# Reshaping a nanobody against a Salibaculum DUF6455 protein

The target was a DUF6455 domain-containing protein from Salibaculum.

Target sequence: MTKLGDTREHYWLMLGMARARGVDLGQAMKDGRLSAPDYAEMVTACRSCTQPGACRKLLDSHASLATGPGYCVNQDKLSALAE

Starting nanobody, numbered sequentially along the chain: QVQLVETGGGLVQAGGSLRLSCAASGSTSSIFEMGWFRQAPGKEREFVATILWVIGDTYYADSVKGRFTISRDNGKNMVYLQMHSLKPEDTAIYYCAAIVPNPRRFSEPIKYWGQGTQVTVSS

This is the structural model for those sequences.
């Protein structure tokens, strides 16, 4: 069984992806659209991703993304929060 | 912009306790991590403890493990450092820090620093 990725690294990547998708996770929490447990689950989901290197390169080269990459396990959640 | 203000420093005898507080204000919704660093005279600034802001995971320097505890109150935008069993070598200026994603360059996070608060531990 493959170990989950590093917590701090994937938390950082998740915030980067949210920023690129135009999602303010902090505001979503203030608005009641995202609970603290849901936020933690998004971090854990990101830690299961096998593509952190590709994610980092994508985020380094793009300040904005209209849609997330197909490998992003948080793609649907981020799209729902962007509405 | 994030502004950080430390309080709680002072003079304490070895073996004593202090609690440092740091209030964050400004654009705080994007804070990734907050923590404490310290700098003794003639030494480089060193890591003490950090907490991942939303998910709450904590990290400590080996020299303070078991003696210091970091915590936060997200509702008040506060981070705390509870210090016990203080030693003369803990004497330093303690700085609060916040790490925020850089909207222009993902790999270059933005760090904000407070003014520092002096902790002096007498033997």
């Amino acid at each position: 069984m493959t170990k989950l990725g590093d917590t701090r690294e994937h938390y950082w990547l998740m915030l980067g992806m949210a920023r690129a998708r135009g999602v303010d996770l902090g505001q979503a929490m203030k608005d009641g659209r995202l609970s603290a447990p849901d936020y933690a689950e998004m971090v854990t989901a990101c830690r299961s991703c096998t593509q952190p290197g590709a994610c980092r390169k994508l985020l380094d080269s793009h300040a904005s993304l209209a849609t997330g990459p197909g490998y992003c396990v948080n793609q649907d959640k981020l799209s729902a929060l962007a509405e | 912009q994030v502004q950080l203000v430390e309080t709680g420093g002072g003079l304490v005898q070895a073996g004593g306790s202090l609690r440092l507080s740091c209030a964050a204000s400004g654009s705080t919704s994007s804070i990734f991590e907050m923590g404490w660093f310290r700098q003794a005279p003639g030494k480089e600034r060193e890591f003490v403890a950090t907490i991942l802001w939303v998910i709450g995971d904590t990290y400590y320097a080996d020299s303070v493990k078991g003696r210091f505890t970091i915590s936060r109150d997200n509702g008040k935008n506060m981070v705390y450092l509870q210090m016990h069993s203080l030693k003369p070598e803990d004497t330093a200026i303690y700085y609060c820090a916040a790490i925020v994603p850089n909207p222009r360059r993902f790999s270059e996070p933005i760090k904000y620093w407070g003014q520092g608060t002096q902790v002096t531990v007498s033997s």

All structures and binding outcomes here were predictions, with no affinity measurements behind them.

## Candidate 1

With leucine in place of Pro101 in the binder's CDR3 loop, predicted binding was improved. Proline had reached only target Trp12, whereas leucine also lay against target Leu15, Gly16 and Arg19. The longer nonpolar side chain probably covered this helix more fully. This became the best design so far.

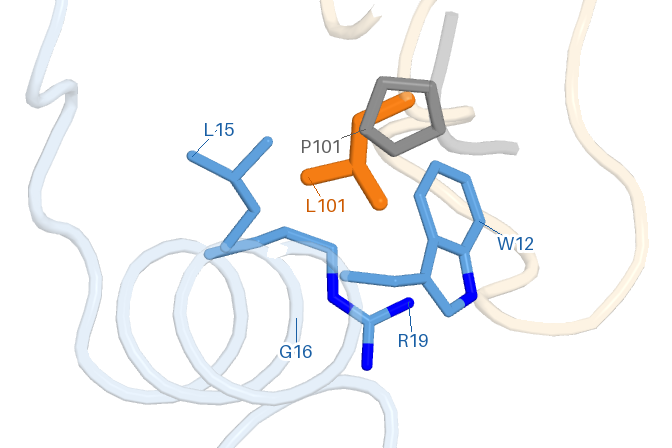
Leucine (orange) in place of Pro101 (gray), with target Trp12, Leu15, Gly16 and Arg19 (blue). In every panel, a dashed line is a polar contact in that particular model; some don't hold up in repeat predictions, and the text doesn't count them.

## Candidate 2

Two CDR3 swaps, tyrosine in place of Phe106 and aspartate in place of Glu108, scored below the best design so far. Phenylalanine had nestled among target Trp12, Leu13, Gly16, Arg56, Leu59 and Asp60; tyrosine kept only Gly16 and Leu59. Position 108 had no lasting contact either way, making tyrosine the likelier cause.

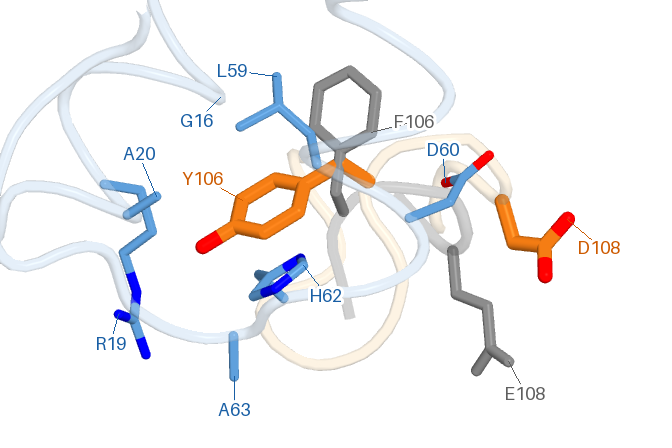
Tyrosine in place of Phe106 and aspartate in place of Glu108, with target Gly16, Leu59 and Asp60.

## Candidate 3

Glycine in place of Ser30 in CDR1, with proline in place of Leu101, reduced predicted binding. Neither residue at 30 engaged the target steadily, while the restored proline again reached only target Trp12, supporting the value of leucine's broader coverage.

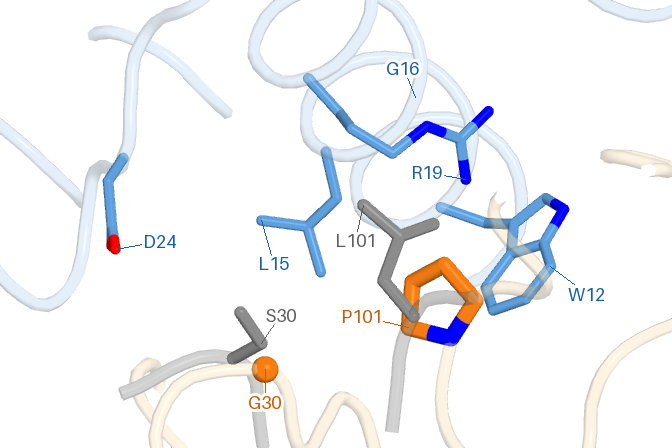
Proline in place of Leu101 and glycine in place of Ser30, with target Trp12, Leu15, Gly16 and Arg19.

## Candidate 4

Proline in place of Ile31 in CDR1 and aspartate in place of Phe106 made the nanobody far less likely to bind, by the model. Ile31 had only grazed target Tyr11. The variant could not be placed reliably, so its contacts were unknown. Burying a charge in phenylalanine's largely nonpolar site, or stiffening CDR1, might have been responsible.

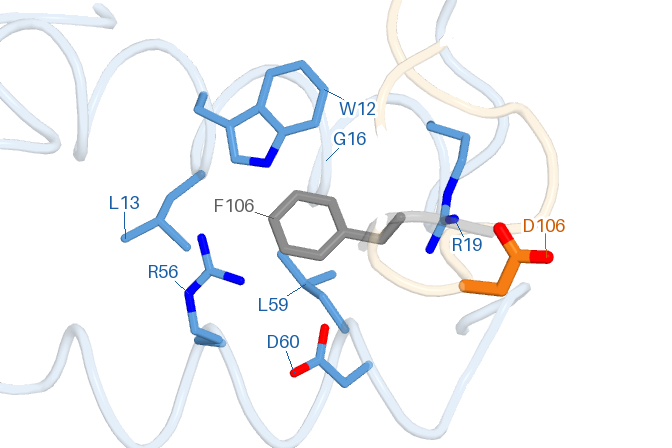
Aspartate in place of Phe106, overlaid on the earlier design's pose, with target Trp12, Leu13, Leu59 and Asp60.

## Candidate 5

Tyrosine in place of Phe106, this time alone, scored below the best design so far. It formed hydrogen bonds to target Trp12 and retained much of phenylalanine's packing, but lost target Arg56 and Asp60. Accommodating the extra hydroxyl may have cost more than those bonds repaid.

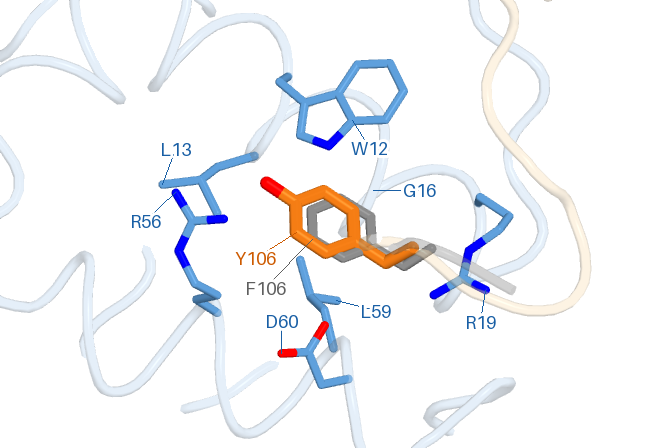
Tyrosine in place of Phe106, with target Trp12, Leu13, Arg56, Leu59 and Asp60.

## Candidate 6

This candidate combined aspartate in place of Glu33 (CDR1), glutamate in place of Tyr59 (CDR2) and histidine in place of Ser107 (CDR3), and predicted binding was reduced. The shorter acid at 33 preserved the salt bridge to target Arg8, position 59 lost its faint contact with that arginine, and histidine rested against target Asp60, which serine had only brushed. These changes did not clearly explain the decline.

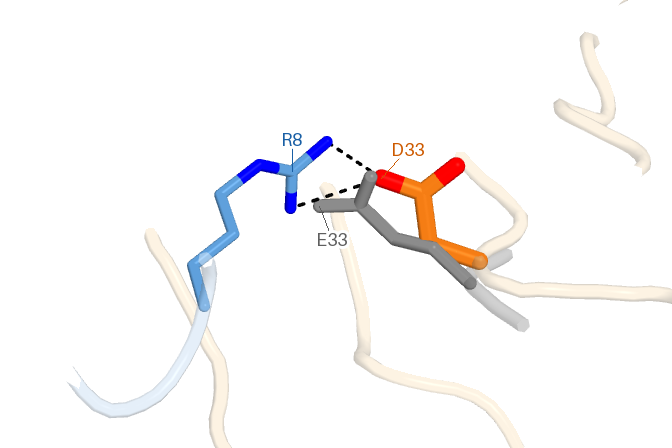
Aspartate in place of Glu33, with target Arg8.

## Candidate 7

Asparagine in place of Phe32 (CDR1), serine in place of Arg105 (CDR3) and aspartate in place of Glu108 together improved predicted binding. Asparagine gave up phenylalanine's packing on target Arg8 and Tyr11, kept Trp12 and Leu15, and made a backbone hydrogen bond to Tyr11. Position 105 still skimmed target Arg19, perhaps with less charge repulsion, and 108 remained uninvolved.

Binder Glu33 gained a hydrogen bond to target Trp12, and binder Ile99 packed against that ring as Pro109 left it. Binder Val54 lost its backbone bond to target Tyr11. No swap could be credited alone, and all three were carried forward.

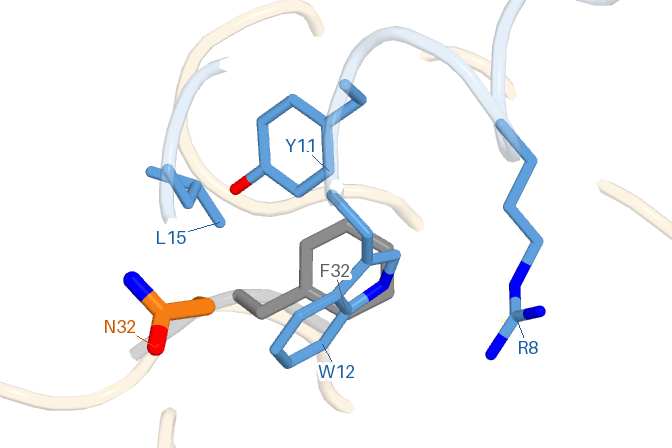
Asparagine in place of Phe32, with target Arg8, Tyr11, Trp12 and Leu15.

## Candidate 8

With aspartate in place of Glu33, phenylalanine in place of Tyr59 and tyrosine in place of Leu101, the candidate scored far below the best design so far. Positions 33 and 59 kept their partners, but Tyr101 lost leucine's hold on target Trp12 and Leu15, and binder Ile55 left target Val43. Despite gains elsewhere, the bulky ring may have fitted the helix poorly.

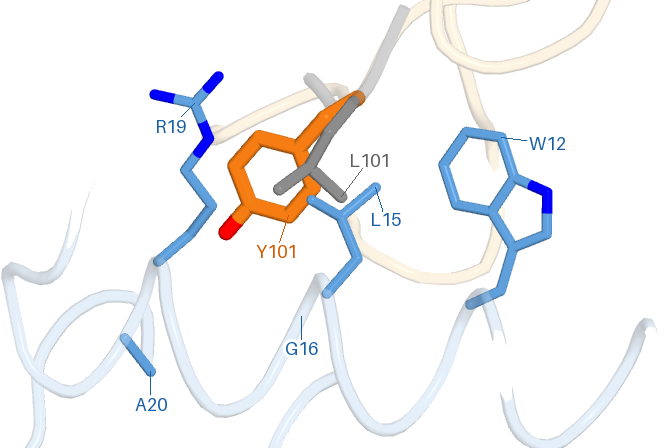
Tyrosine in place of Leu101, with target Trp12, Leu15, Gly16 and Arg19.

## Candidate 9

CDR3 received glutamate in place of Leu101, serine in place of Asn102 and tyrosine in place of Pro103, and predicted binding was reduced. Glutamate hydrogen-bonded to the backbone of target Gly16 but lost Trp12. Position 102 gave up a light touch on target Arg19, while 103 gained packing and a hydrogen bond there. The new polar contacts apparently could not replace leucine's nonpolar coverage.

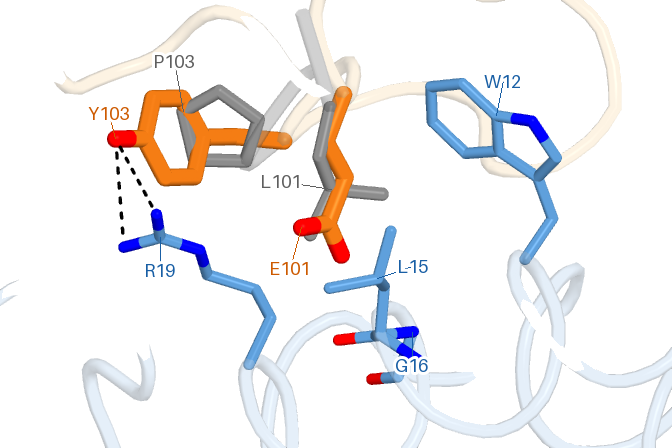
Glutamate in place of Leu101 and tyrosine in place of Pro103, with target Trp12, Gly16 and Arg19.

## Candidate 10

Isoleucine in place of Leu52 (CDR2), tyrosine in place of Asn102 and glutamate in place of Phe106 greatly reduced predicted binding. Leu52 had rested on target Arg8 and Tyr11, and Phe106 on target Trp12, Leu13, Gly16 and Leu59. No trustworthy arrangement emerged for the variant. As in candidate 4, an acid at 106 was a suspect, though never tested alone.

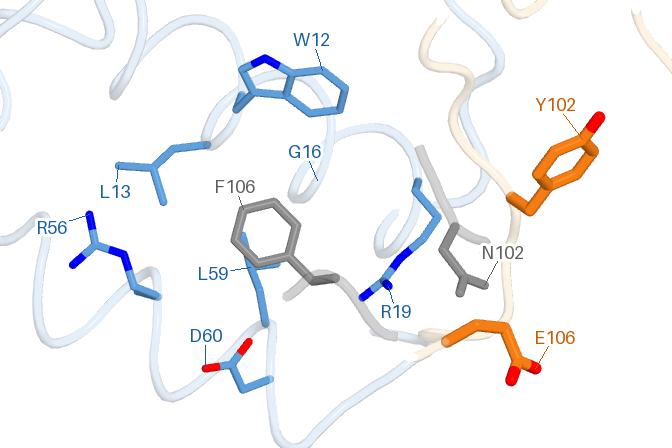
Glutamate in place of Phe106 and tyrosine in place of Asn102, overlaid on the earlier design's pose, with target Trp12, Arg19, Leu59 and Asp60.

## Candidate 11

Carrying phenylalanine in place of Leu52, isoleucine in place of Tyr59 and tyrosine in place of Phe106, the nanobody was much less likely to bind, by the model. Position 52 kept its partners, but 59 loosened from target Arg8. Tyr106 left target Trp12 and Leu13 for Arg19, Ala20 and the Ala63 backbone, and binder Leu101 lost target Gly16. New contacts from binder Ser107 and Pro109 seemingly did not compensate.

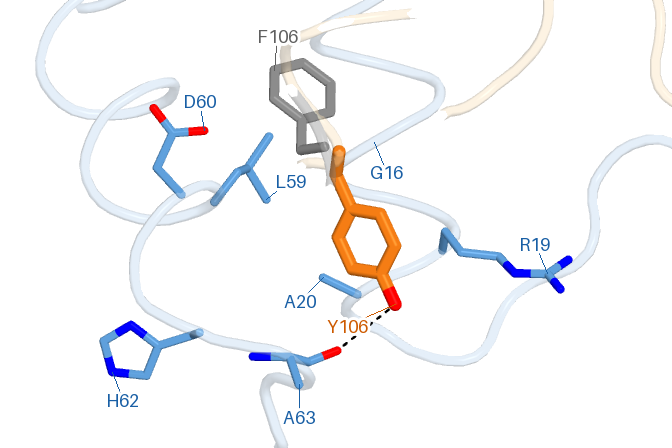
Tyrosine in place of Phe106, with target Arg19, Ala20, Leu59 and Ala63.

## Candidate 12

Tyrosine in place of Asn102 and glycine in place of Pro103 scored below the best design so far. Position 102 still only grazed target Arg19, glycine lost proline's light contacts with target Arg19 and Ala63, and binder Leu101 slipped off target Gly16. Glycine may have made the loop too flexible.

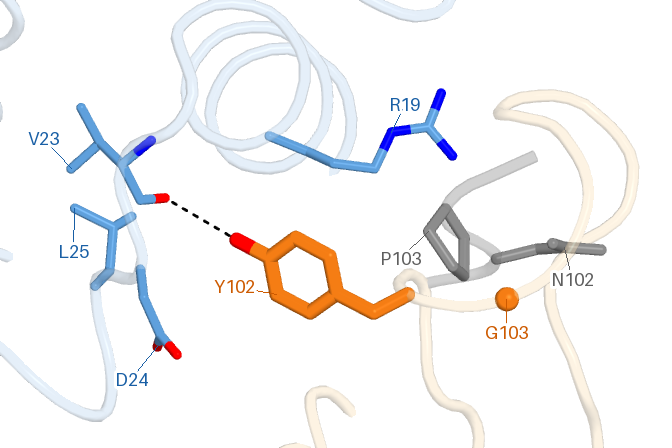
Tyrosine in place of Asn102 and glycine in place of Pro103, with target Arg19, Val23 and Asp24.

## Candidate 13

With glutamate in place of Asn32 and glycine in place of Asn102, predicted binding was reduced. Glutamate kept asparagine's contacts with target Tyr11, Trp12 and Leu15, and glycine added a backbone hydrogen bond to target Arg19. Contacts grew elsewhere too, leaving the result unexplained.

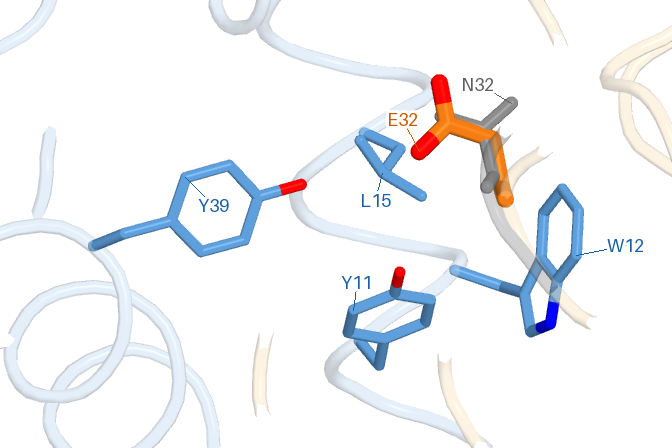
Glutamate in place of Asn32, with target Tyr11, Trp12 and Leu15.

## Candidate 14

Arginine in place of Leu52 and lysine in place of Ser105 scored far below the best design so far. Like leucine, arginine lay against target Arg8 and Tyr11, but it brought a positive charge close to that of Arg8, making repulsion a likely cause. Position 105 also lost its touch on target Arg19, and binder Ile55 left target Val43.

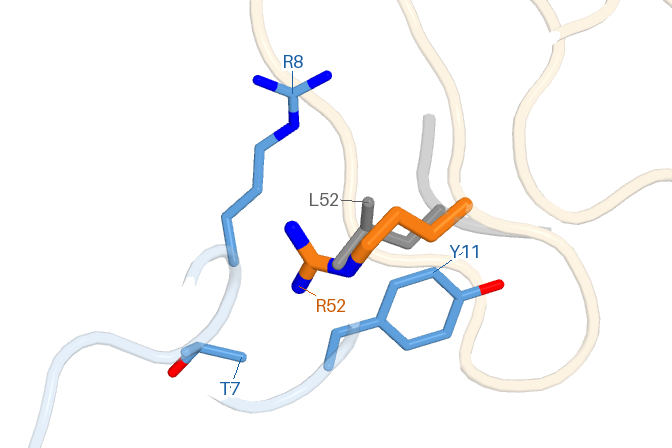
Arginine in place of Leu52, with target Thr7, Arg8 and Tyr11.

## Candidate 15

Valine in place of Trp53 (CDR2) and asparagine in place of Phe106 made binding more likely, by the model. Where tryptophan had hardly met target Tyr11, valine made a backbone hydrogen bond. Asparagine left target Trp12 and Leu13, packed against Gly16, Ala20 and Leu59, and hydrogen-bonded to Arg19 and the loop backbone at His62 and Ala63.

A small neutral amide can both donate and accept hydrogen bonds, which may explain why it suited a position where tyrosine and the acids apparently did not. Binder Asn102 also gained a backbone bond to target Arg19. Neither swap was tested alone, and both were carried forward.

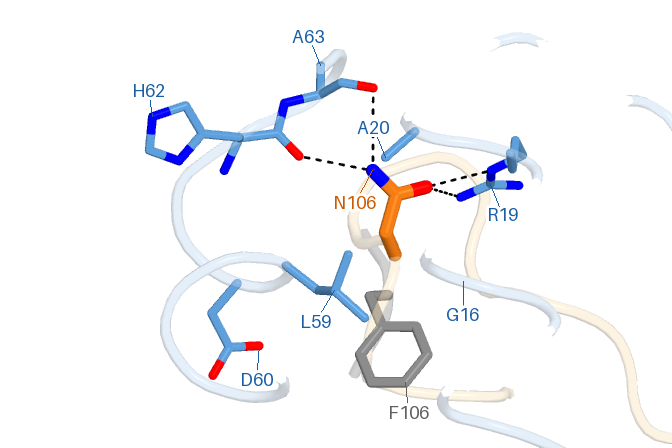
Asparagine in place of Phe106, with target Arg19, Leu59, His62 and Ala63.

## Candidate 16

Threonine in place of Ile99 and leucine in place of Asn102, both in CDR3, reduced predicted binding. Threonine still met target Trp12, but leucine lost the backbone bond to target Arg19. Binder Asn106 lost its bond to that arginine too, and both it and Leu101 left target Gly16, suggesting that the loop had shifted.

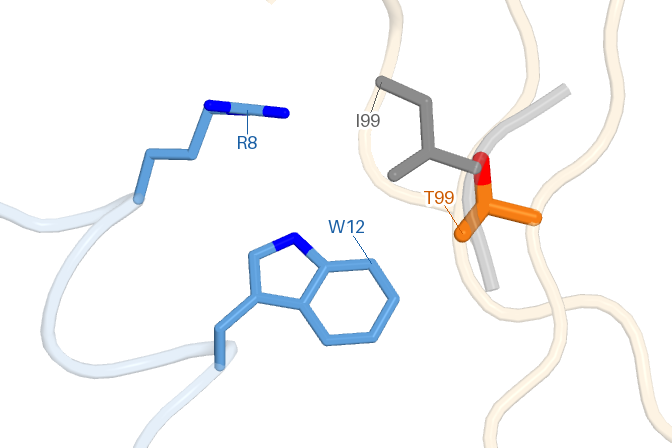
Threonine in place of Ile99, with target Arg8 and Trp12.

## Candidate 17

Asparagine in place of Ser105 left predicted binding essentially unchanged. It kept the backbone hydrogen bond that serine by now made to target Arg19 and added a bond to target Asp60, which perhaps merely replaced one to water. The swap was not kept.

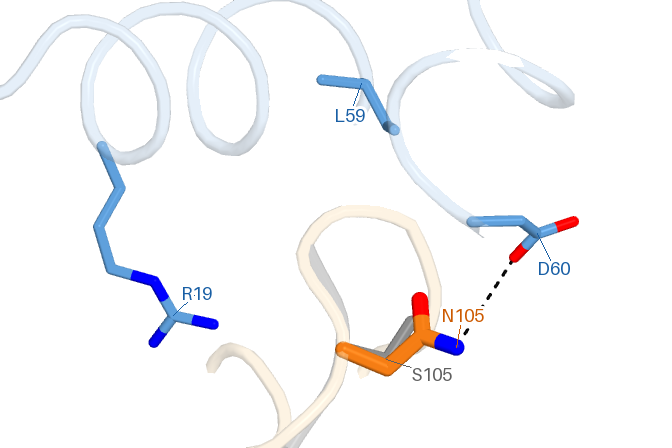
Asparagine in place of Ser105, with target Arg19, Leu59 and Asp60.

## The final design and what the predictions favored

Candidate 15 was the best overall and scored far above the start, with a confidently predicted interface. It carried the new residues Asn32, Val53, Leu101, Ser105, Asn106 and Asp108.

Final sequence: QVQLVETGGGLVQAGGSLRLSCAASGSTSSINEMGWFRQAPGKEREFVATILVVIGDTYYADSVKGRFTISRDNGKNMVYLQMHSLKPEDTAIYYCAAIVLNPRSNSDPIKYWGQGTQVTVSS

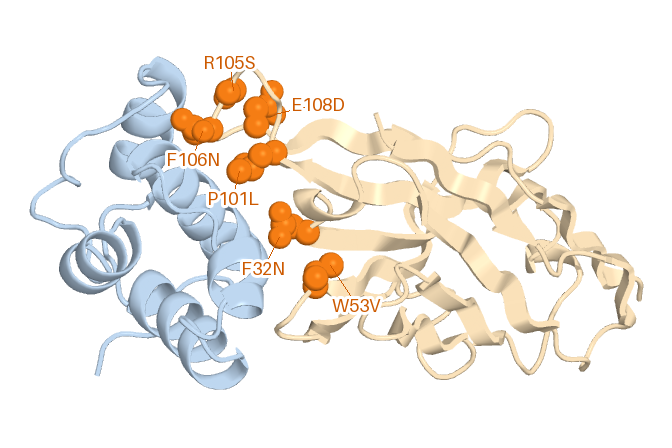
The final complex, with the target pale blue, the binder pale orange and side chains that differ from the start as orange spheres.

The predictions favored nonpolar coverage of target Trp12 by binder Ile99, Leu101 and Pro109; leucine at 101 was the only swap to improve the design by itself. In CDR2, aliphatic Leu52 covered target Arg8 and Tyr11, while binder Val54 and Ile55 lay around target Tyr39. Binder Glu33 and Tyr59 gave target Arg8 an opposite charge and an aromatic neighbor.

Around this core, small neutral residues were favored, although the evidence came mostly from combined swaps. Binder Asn32 and Val53 made backbone bonds to target Tyr11, binder Asn102, Ser105 and Asn106 bonded to target Arg19, and binder Ser107 bonded to target Asp60.

The predictions argued against tyrosine at 106 and proline at 101 and, less directly, against acids at 106, tyrosine or glutamate at 101, and a positive charge at 52 beside target Arg8.